An arginine stands at the start of a short helix in this bacterial BolA family transcriptional regulator, just past a small loop. Its side chain offers a long, greasy stem and a positively charged tip, and the loop and helix around it form the site for an antibody Fv. The structures and outcomes described here all come from computer modelling, and none has been checked by experiment.

The target: MAMTIEEIEQFIITAVPDAKIEVTDMGGDGEHYSAVVTAASFKGLSRLAQHRLVYDAFGGRMGEELHALKLTTRIAE

The starting antibody: VH: QVQLQESGPGLVKPSETLSLTCAVSGHSISSGEYYGWIRQPPGRGLEWIGSIDVEGYTDTNPSLKSRATISVDTSKNQFSLKLNSVTAADTAVYYCARTADLYGGWGYWGQGTLVTVSS VL: DIQLTQSPSFLSASVGDRVTIICRASQGIYKFLAWYQQKPGKAPKLLIYAADKLQSGVPSRFSGSGSGTEFTLTISSLQPEDFATYYCQQGLRIPLTFGQGTKVEIK

A model of the two together, with the target as the first chain:
Amino acid sequence: MAMTIEEIEQFIITAVPDAKIEVTDMGGDGEHYSAVVTAASFKGLSRLAQHRLVYDAFGGRMGEELHALKLTTRIAE
Amino acid sequence: QVQLQESGPGLVKPSETLSLTCAVSGHSISSGEYYGWIRQPPGRGLEWIGSIDVEGYTDTNPSLKSRATISVDTSKNQFSLKLNSVTAADTAVYYCARTADLYGGWGYWGQGTLVTVSS
Amino acid sequence: DIQLTQSPSFLSASVGDRVTIICRASQGIYKFLAWYQQKPGKAPKLLIYAADKLQSGVPSRFSGSGSGTEFTLTISSLQPEDFATYYCQQGLRIPLTFGQGTKVEIK
């Protein structure tokens, strides 16, 4: 996936408008990212559902992207 | 190819701790994978106990949260359940499982192990 | 908690019949619904995930549909090996919950 940090943040905030997002380019290669996504709207959702909602933000671009985007979700207080 | 196998005592006395281990074979426990424990009392329906990922983050059924601990040991390729202070109501077949997807479907199951709580 | 109620709880059918099982959720769960088959003494087997996606290795006579609060599992032509108990399960909210089951028996 050839997305910038800013593009990744934009897709996520569109899908999860209350999110606070921190994206890191792991190794500086523009290919492997990690993201920490914190949102109050995750409250009561299973961790799997939190991850599914974030990954769905990218549509088909991130279908099998466990290698390209490492995701951590957190519930905002 | 992925296989899960429960192990642990089949008989536990009331008030004691039920302890089970799930061995994962044919695959190393990896990032992005979710494992869990589901139980079924004899002749009854299914109850989700909890889930864990490779980083150790857990979701636990609130009805069991005060008594249940789920853990993962990646060096042994295993994850575990401890359930404290058991009663006869905890008698069930216990399954370990792995999700097939992020919609929460359990695609891979162990064969199940019956745990009886009896004096 | 999200309660899942299956209809019917019990059905009797003949080989070749079209079988329909309904799962109703007490709250909207989008497409976070799975269907399982369970035979006596065996672990559940995943048939359908994400409401309508067929799990690998599952015969195409099985299909799922629905979203939100009402979901359907359909067996287009019942086979002898399909006599089992069927469960729905939601994966959206903690606790993850299962329906009470639908036992399908041969007429």

Numbering runs sequentially along each chain. Antibody residues carry VH or VL, and unprefixed residues belong to the target. The loop spans Lys43 to Ser46, and the helix begins at that arginine, Arg47. At the outset, VH CDR1 and CDR2 surround Arg47, VH CDR3 lies against the helix, and VL CDR3 follows the loop. Each round adds mutations to the running best and is compared with it.

Might VH p.Glu55Asp + VH p.Tyr57Arg be expected to bind more poorly? No, binding should be similar. The shorter acid at VH 55 gives up a faint contact with Lys70, while VH Arg57 leans on Arg47 as the tyrosine did. VH Asp53 loses its salt bridge to Arg47, but the backbone of VH Thr58 gains a hydrogen bond to it, which may compensate. The starting design remains the running best.

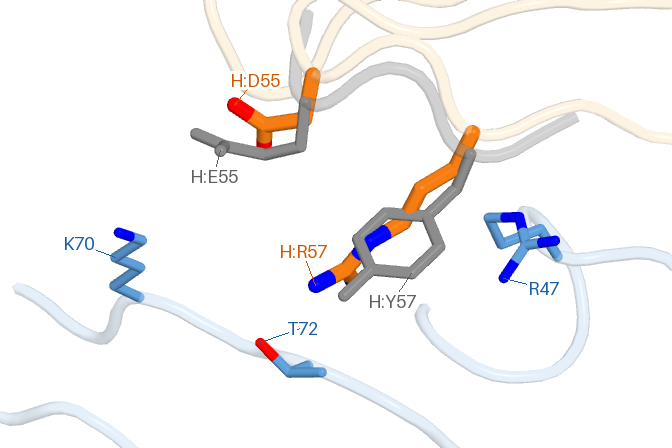
VH p.Tyr57Arg + VH p.Glu55Asp near Arg47, Lys70 and Thr72, with old side chains in gray, new ones in orange and target residues in blue. Each close-up shows one of several predicted models, with close polar atoms joined by dashes; a bond that most other predictions lack is treated as absent in the text.

Is VL p.Ile94Leu + VL p.Leu96Tyr predicted to be a stronger binder? No, a weaker one. In VL CDR3, the new leucine keeps the backbone hydrogen bond with Gly44 but loses touch with Leu45, and the tyrosine presses more closely on Ser46. VH Asp59 also loses its hydrogen bond to the Arg47 backbone, a possible source of the cost. Neither mutation is kept.

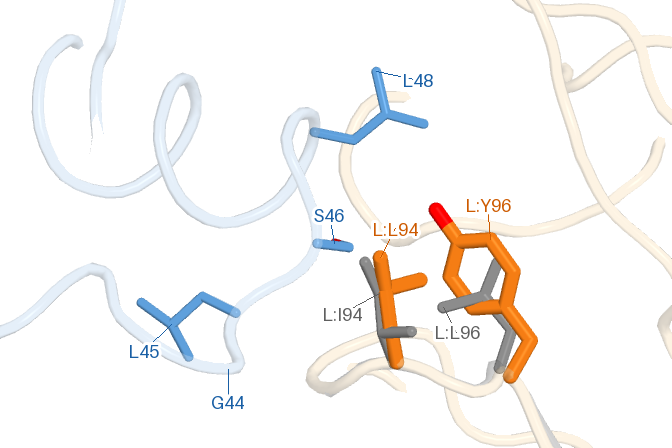
VL p.Ile94Leu + VL p.Leu96Tyr beside Gly44, Leu45, Ser46 and Leu48.

Does VH p.Gly32Leu + VL p.Ile94Val undermine the running best's predicted binding? No, it keeps pace. VH Leu32, in CDR1, only grazes Tyr55. VL Val94 lets go of Leu45 but still holds Gly44 and Ser46, and VH Glu55 picks up a salt bridge to Arg47. With no net gain, the running best stands.

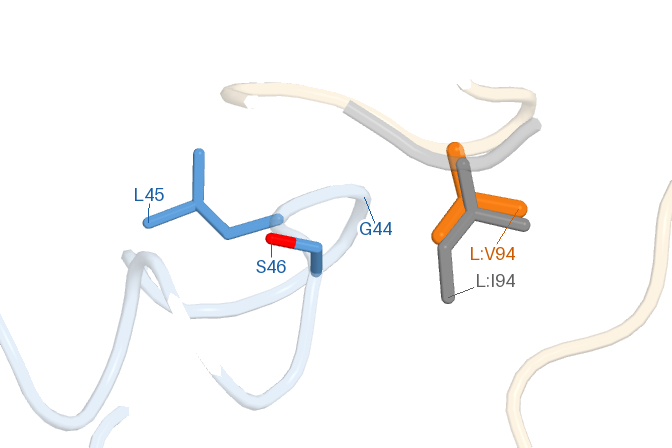
VL p.Ile94Val alongside Gly44, Leu45 and Ser46.

What is the modelled effect of VH p.Glu55Asp + VL p.Tyr30Leu on binding? It is favourable. VH 55 again loses its brush with Lys70, and VL 30, in CDR1, has no lasting target contact as either residue. VL Arg93 now rests against Gly44, but the contacts hardly explain the gain. Both mutations join the running best.

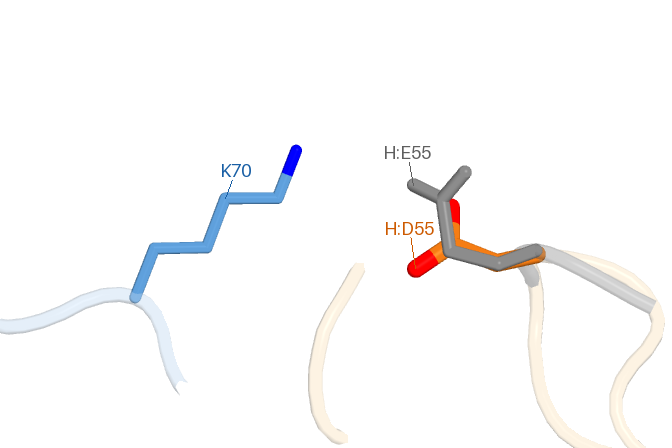
VH p.Glu55Asp and the target's Lys70.

Is VH p.Tyr34Asp + VH p.Tyr57Asn + VH p.Asp59Glu predicted to gain or lose affinity? It gains affinity. At VH 34, in CDR1, a hydrogen bond to Arg47 becomes a salt bridge, and contact with Leu48 survives. VH Asn57 withdraws from Arg47, while the longer VH Glu59 keeps the hydrogen bond to that residue's backbone and also lies against Ser46 and Arg47. VH Asp53 nestles against the arginine too. Surrounding a positive charge with carboxylates plausibly helps, though no single mutation can take the credit. All three are carried forward.

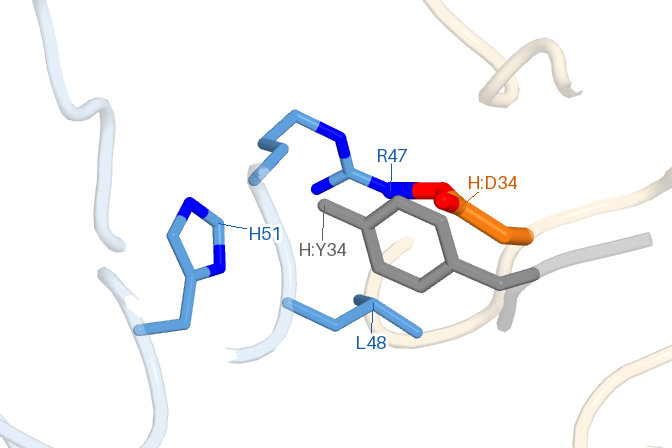
VH p.Tyr34Asp next to Arg47, Leu48 and His51.

Should we expect poorer binding from VH p.Asp53Gln + VH p.Glu59Asp? Yes, poorer binding is expected. Neutral VH Gln53 still touches Arg47 but cannot form the salt bridge. VH Asp59 keeps its hydrogen bond but loses the close fit against Ser46 and Arg47. Lost charge, lost reach or both could be responsible, and the pair is dropped.

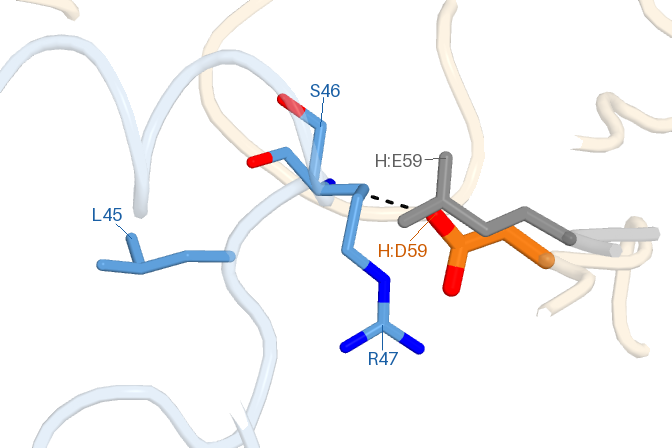
VH p.Glu59Asp beside Leu45, Ser46 and Arg47.

Does VH p.Asp55Trp + VH p.Thr99Trp + VL p.Arg93Gln make a stronger binder in the model? No, a much weaker one. VH Trp55 reaches Lys70, and VH Trp99 meets Leu48 as the threonine did, but VH Leu102 loses Leu48 and Arg52, perhaps crowded by the new bulk. VL Gln93 only skims the loop, without the arginine's hydrogen bond to the Lys43 backbone. None of the three is retained.

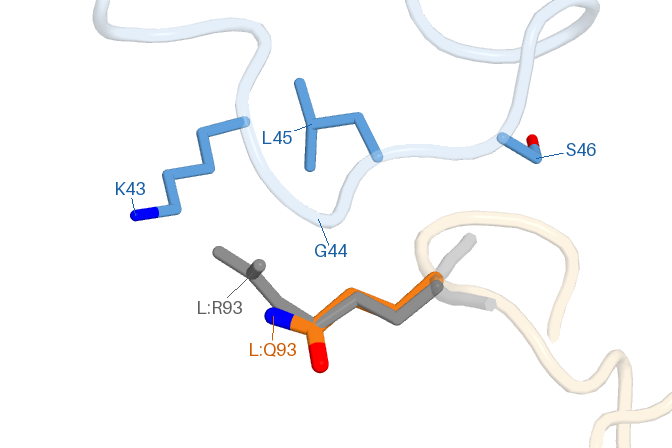
VL p.Arg93Gln with the loop from Lys43 to Ser46.

Would VH p.Glu33Asp + VH p.Gly105Ser undercut the running best's computed binding? No, it builds on it. VH 33, in CDR1, just brushes Arg47 before and after, and VH 105, in CDR3, has no steady contact either way. The contacts leave this gain unexplained, although replacing a flexible glycine might steady its loop. This variant becomes the running best.

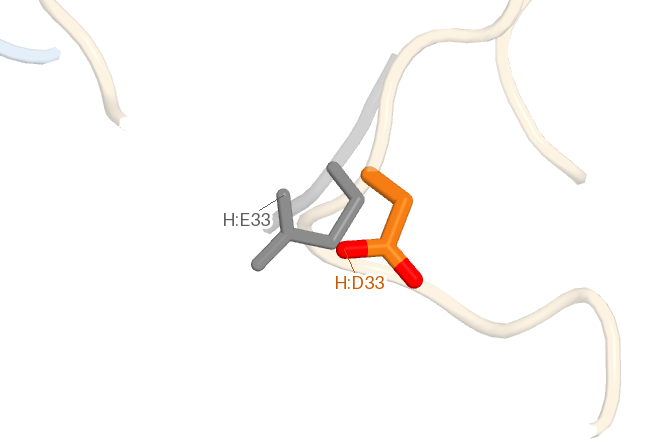
VH p.Glu33Asp, with no target residue near enough to be drawn.

How is VH p.Glu59Met + VL p.Arg93Asn predicted to affect binding? Binding suffers. Methionine covers Ser46 and Arg47 as the glutamate did, but loses the hydrogen bond to the Arg47 backbone. The short VL Asn93 loses the bond to Lys43 and makes only light contact with the loop. Both positions seem to benefit from a long side chain with a polar tip, so the running best is unchanged.

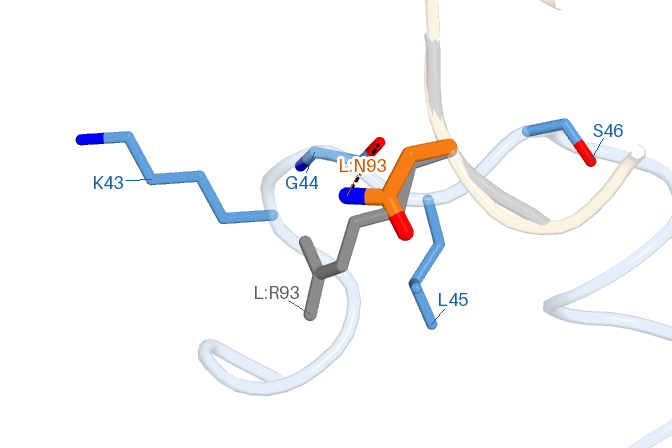
VL p.Arg93Asn near Lys43, Gly44, Leu45 and Ser46.

Does modelled affinity rise or fall with VH p.Leu102Phe + VH p.Ser105Gln? It falls sharply. In CDR3, VH Leu102 fits among Leu48, His51, Arg52 and Tyr55, whereas phenylalanine meets Tyr55 and Met62. VH Gln105 just reaches Arg52. The antibody shifts on the target, and VL Arg93 loses its hold on Lys43 and Leu45. The ring may be a poor fit for the leucine's niche. Both mutations are discarded.

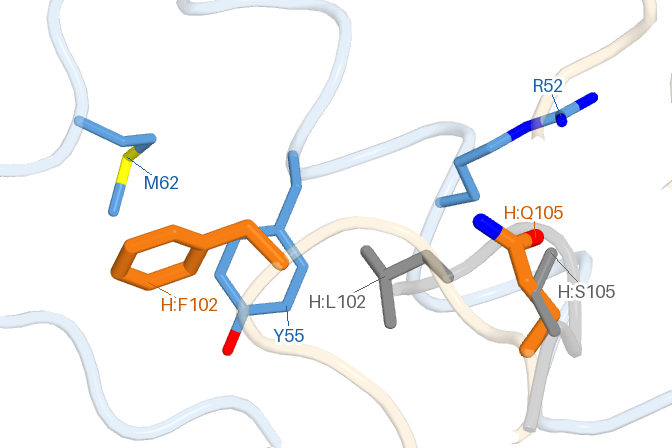
VH p.Leu102Phe + VH p.Ser105Gln near Arg52, Tyr55 and Met62, with the old binder overlaid on the new pose.

Might VH p.Leu102Val + VL p.Phe32Tyr be expected to weaken binding? Yes, greatly. Valine, a carbon shorter, keeps only Arg52 among the leucine's partners, and VH Thr99 loses Leu48. In VL CDR1, Tyr32 stays on Ala49 but parts from Arg52. Thinner coverage of the helix is the likely cost, and the pair is set aside.

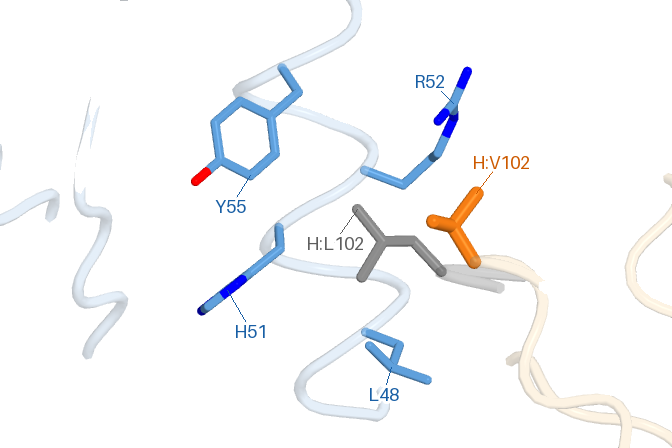
VH p.Leu102Val facing Leu48, His51, Arg52 and Tyr55.

Is VL p.Leu92Arg + VL p.Ile94Val a tighter binder, by prediction? No, it is far weaker, and it docks differently. The original residues make backbone hydrogen bonds with Ser46 and Gly44. Now VL Arg92 bonds with Arg52 and forms a salt bridge to Asp56, while VL Val94 merely grazes Arg52. That valine was tolerated in an earlier design, so suspicion falls on placing a charge where leucine lay against Leu45. The running best stays.

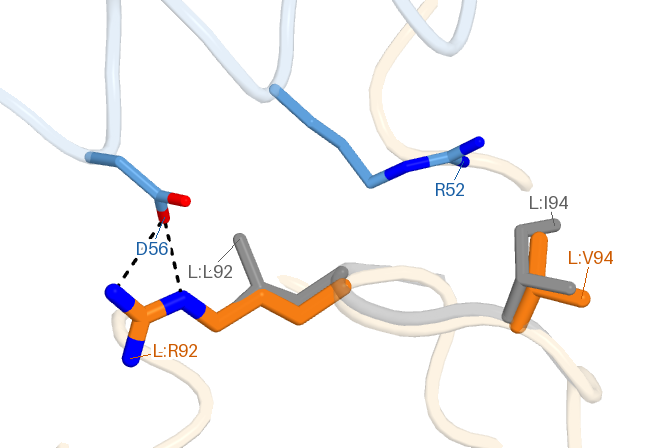
VL p.Leu92Arg + VL p.Ile94Val near Arg52 and Asp56, with the old binder overlaid on the new pose.

Does VH p.Leu102Val + VL p.Leu92Gln erode the running best's modelled grip? Yes, it does. VL Gln92 preserves the contacts with Leu45 and Ser46 and adds hydrogen bonding to the latter. But VH Val102 again reaches only Arg52, and both VH Asp34 and VH Thr99 lose Leu48. The loosened hold on the helix probably dominates, and neither mutation is adopted.

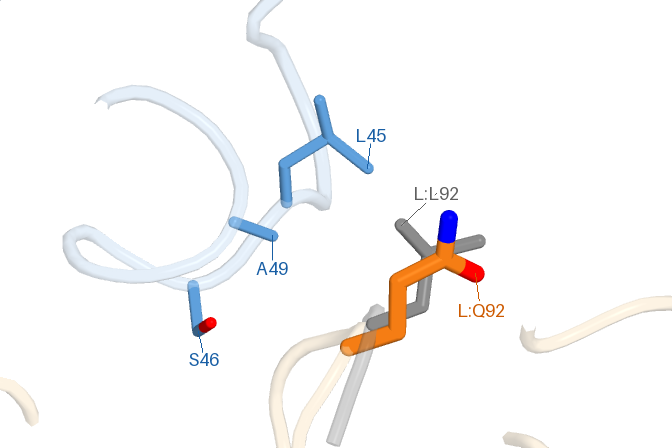
VL p.Leu92Gln beside Leu45, Ser46 and Ala49.

What does VH p.Tyr103Trp + VL p.Leu92Met do to predicted binding? The effect is strongly unfavourable. VH Trp103, in CDR3, lies against Arg52 as the tyrosine did, and VL Met92 retains both Leu45 and the backbone bond with Ser46. The contacts offer no explanation for so large a drop, and the variant is left behind.

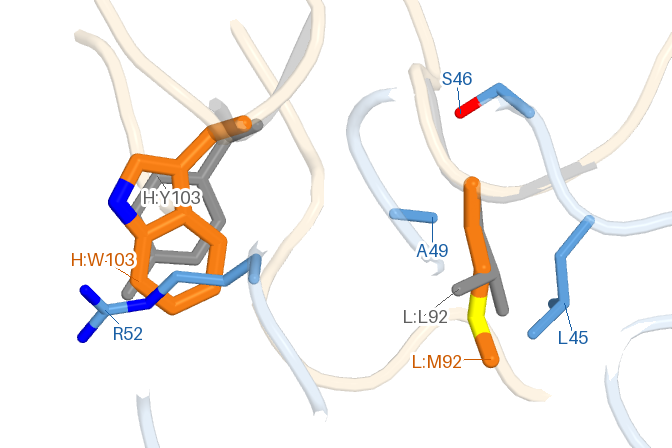
VL p.Leu92Met + VH p.Tyr103Trp with Leu45, Ser46, Ala49 and Arg52.

Is VH p.Asp53Leu + VH p.Gly104Ala expected to gain or lose affinity? It loses affinity. In CDR3, VH Ala104 sits closer against Leu48 than the glycine did. VH Leu53 still touches Arg47 but has no charge to offer, and the salt bridge from VH Asp34 disappears as well. As with glutamine at VH 53, contact alone seems a poor substitute for charge pairing. The running best holds.

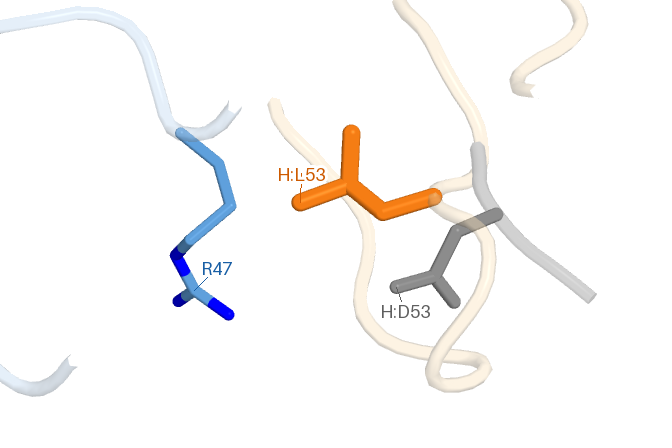
VH p.Asp53Leu next to Arg47.

Could VL p.Gly91Asp + VL p.Arg93Gln + VL p.Ile94Trp be expected to bind less well? Yes, far less well. VL Asp91 keeps the backbone bond to Ser46 and adds contact with Leu48 and a salt bridge to Arg52. However, VL Gln93 loses the bond to Lys43, and VL Trp94 loses the bond with Gly44. The pose shifts, and VH Glu59 gives up its bond to Arg47. The new salt bridge apparently cannot repay these losses, so nothing is kept.

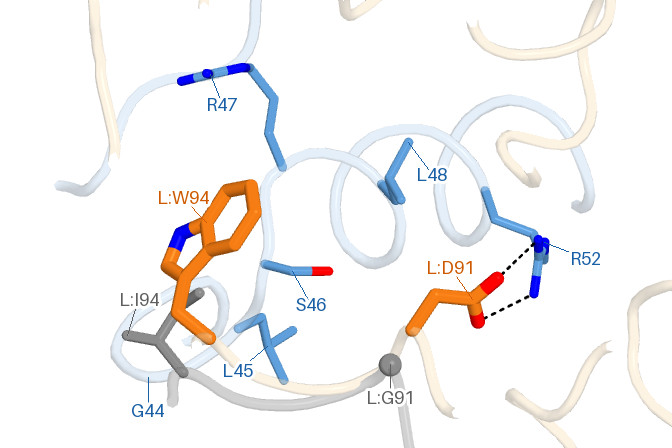
VL p.Ile94Trp + VL p.Gly91Asp with Gly44 to Leu48 and Arg52.

Does the model make VH p.Asp34Ile + VH p.Leu102Val a stronger binder? No, a much weaker one. VH Ile34 touches Arg47, Leu48 and His51 but forfeits the salt bridge. VH Val102 this time holds only Tyr55, and VL Arg93 loses its bond to Lys43. Fresh contacts elsewhere, including VH Trp106 against Leu48, do not seem to compensate. The pair is not taken up.

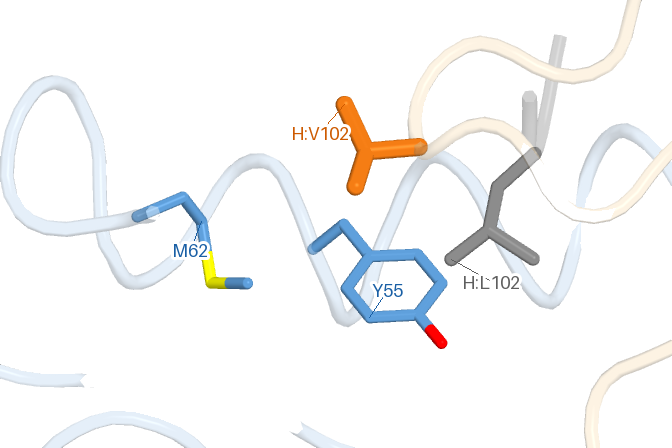
VH p.Leu102Val near Tyr55 and Met62, with the old binder overlaid on the new pose.

Does VH p.Gly104Ile + VL p.Arg93Lys compromise the running best's predicted binding? Yes, severely. VH Ile104 presses on Leu48, possibly crowding a spot the glycine left open. VL Lys93 keeps the positive charge and the contact with Leu45, yet loses Gly44 and the bond to Lys43. This suggests that arginine's broad hydrogen-bonding tip matters beyond its charge. Neither mutation is carried forward.

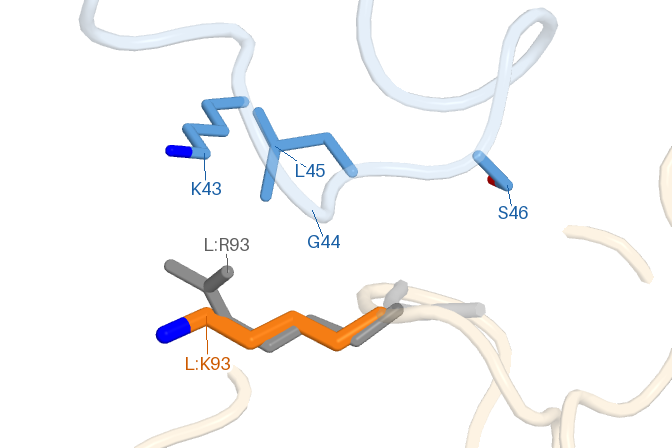
VL p.Arg93Lys along the loop from Lys43 to Ser46.

The best design overall is therefore the one from the eighth round, which has a confidently modelled interface and is predicted to bind far better than the start. It carries VH p.Glu33Asp + VH p.Tyr34Asp + VH p.Glu55Asp + VH p.Tyr57Asn + VH p.Asp59Glu + VH p.Gly105Ser + VL p.Tyr30Leu.

Its sequence: VH: QVQLQESGPGLVKPSETLSLTCAVSGHSISSGDDYGWIRQPPGRGLEWIGSIDVDGNTETNPSLKSRATISVDTSKNQFSLKLNSVTAADTAVYYCARTADLYGSWGYWGQGTLVTVSS VL: DIQLTQSPSFLSASVGDRVTIICRASQGILKFLAWYQQKPGKAPKLLIYAADKLQSGVPSRFSGSGSGTEFTLTISSLQPEDFATYYCQQGLRIPLTFGQGTKVEIK

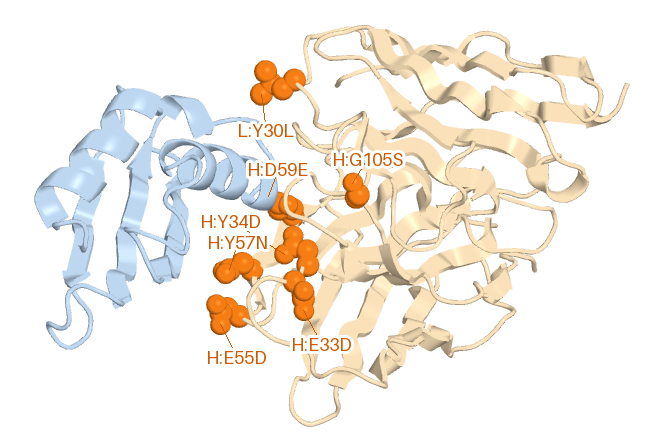
The final complex, with the target in pale blue, the binder in pale orange and the side chains that differ from the start as orange spheres.

So what does this target want? Every mutation was tried in company, so the lessons are inferences. Around Arg47, the predictions favour acids: aspartates at VH 34 and VH 53 for salt bridges, and glutamate at VH 59 to reach the backbone while lying against Ser46.

On the helix, they favour a snug, moderately sized hydrophobic side chain. Leucine at VH 102 spans Leu48, His51, Arg52 and Tyr55, which neither valine nor phenylalanine manages. VH Thr99 supports it at Leu48, while the rings of VH Tyr103 and VL Phe32 lie against Arg52.

Along the loop, they favour the backbone hydrogen bonds from VL Gly91, VL Leu92 and VL Ile94 to Ser46 and Gly44, with leucine covering Leu45 and arginine at VL 93 reaching the Lys43 backbone. The changes to avoid are neutralising the acids around Arg47, resizing VH Leu102, replacing VL Arg93, adding bulk near Leu48, and chasing new salt bridges at the expense of the hold on the loop.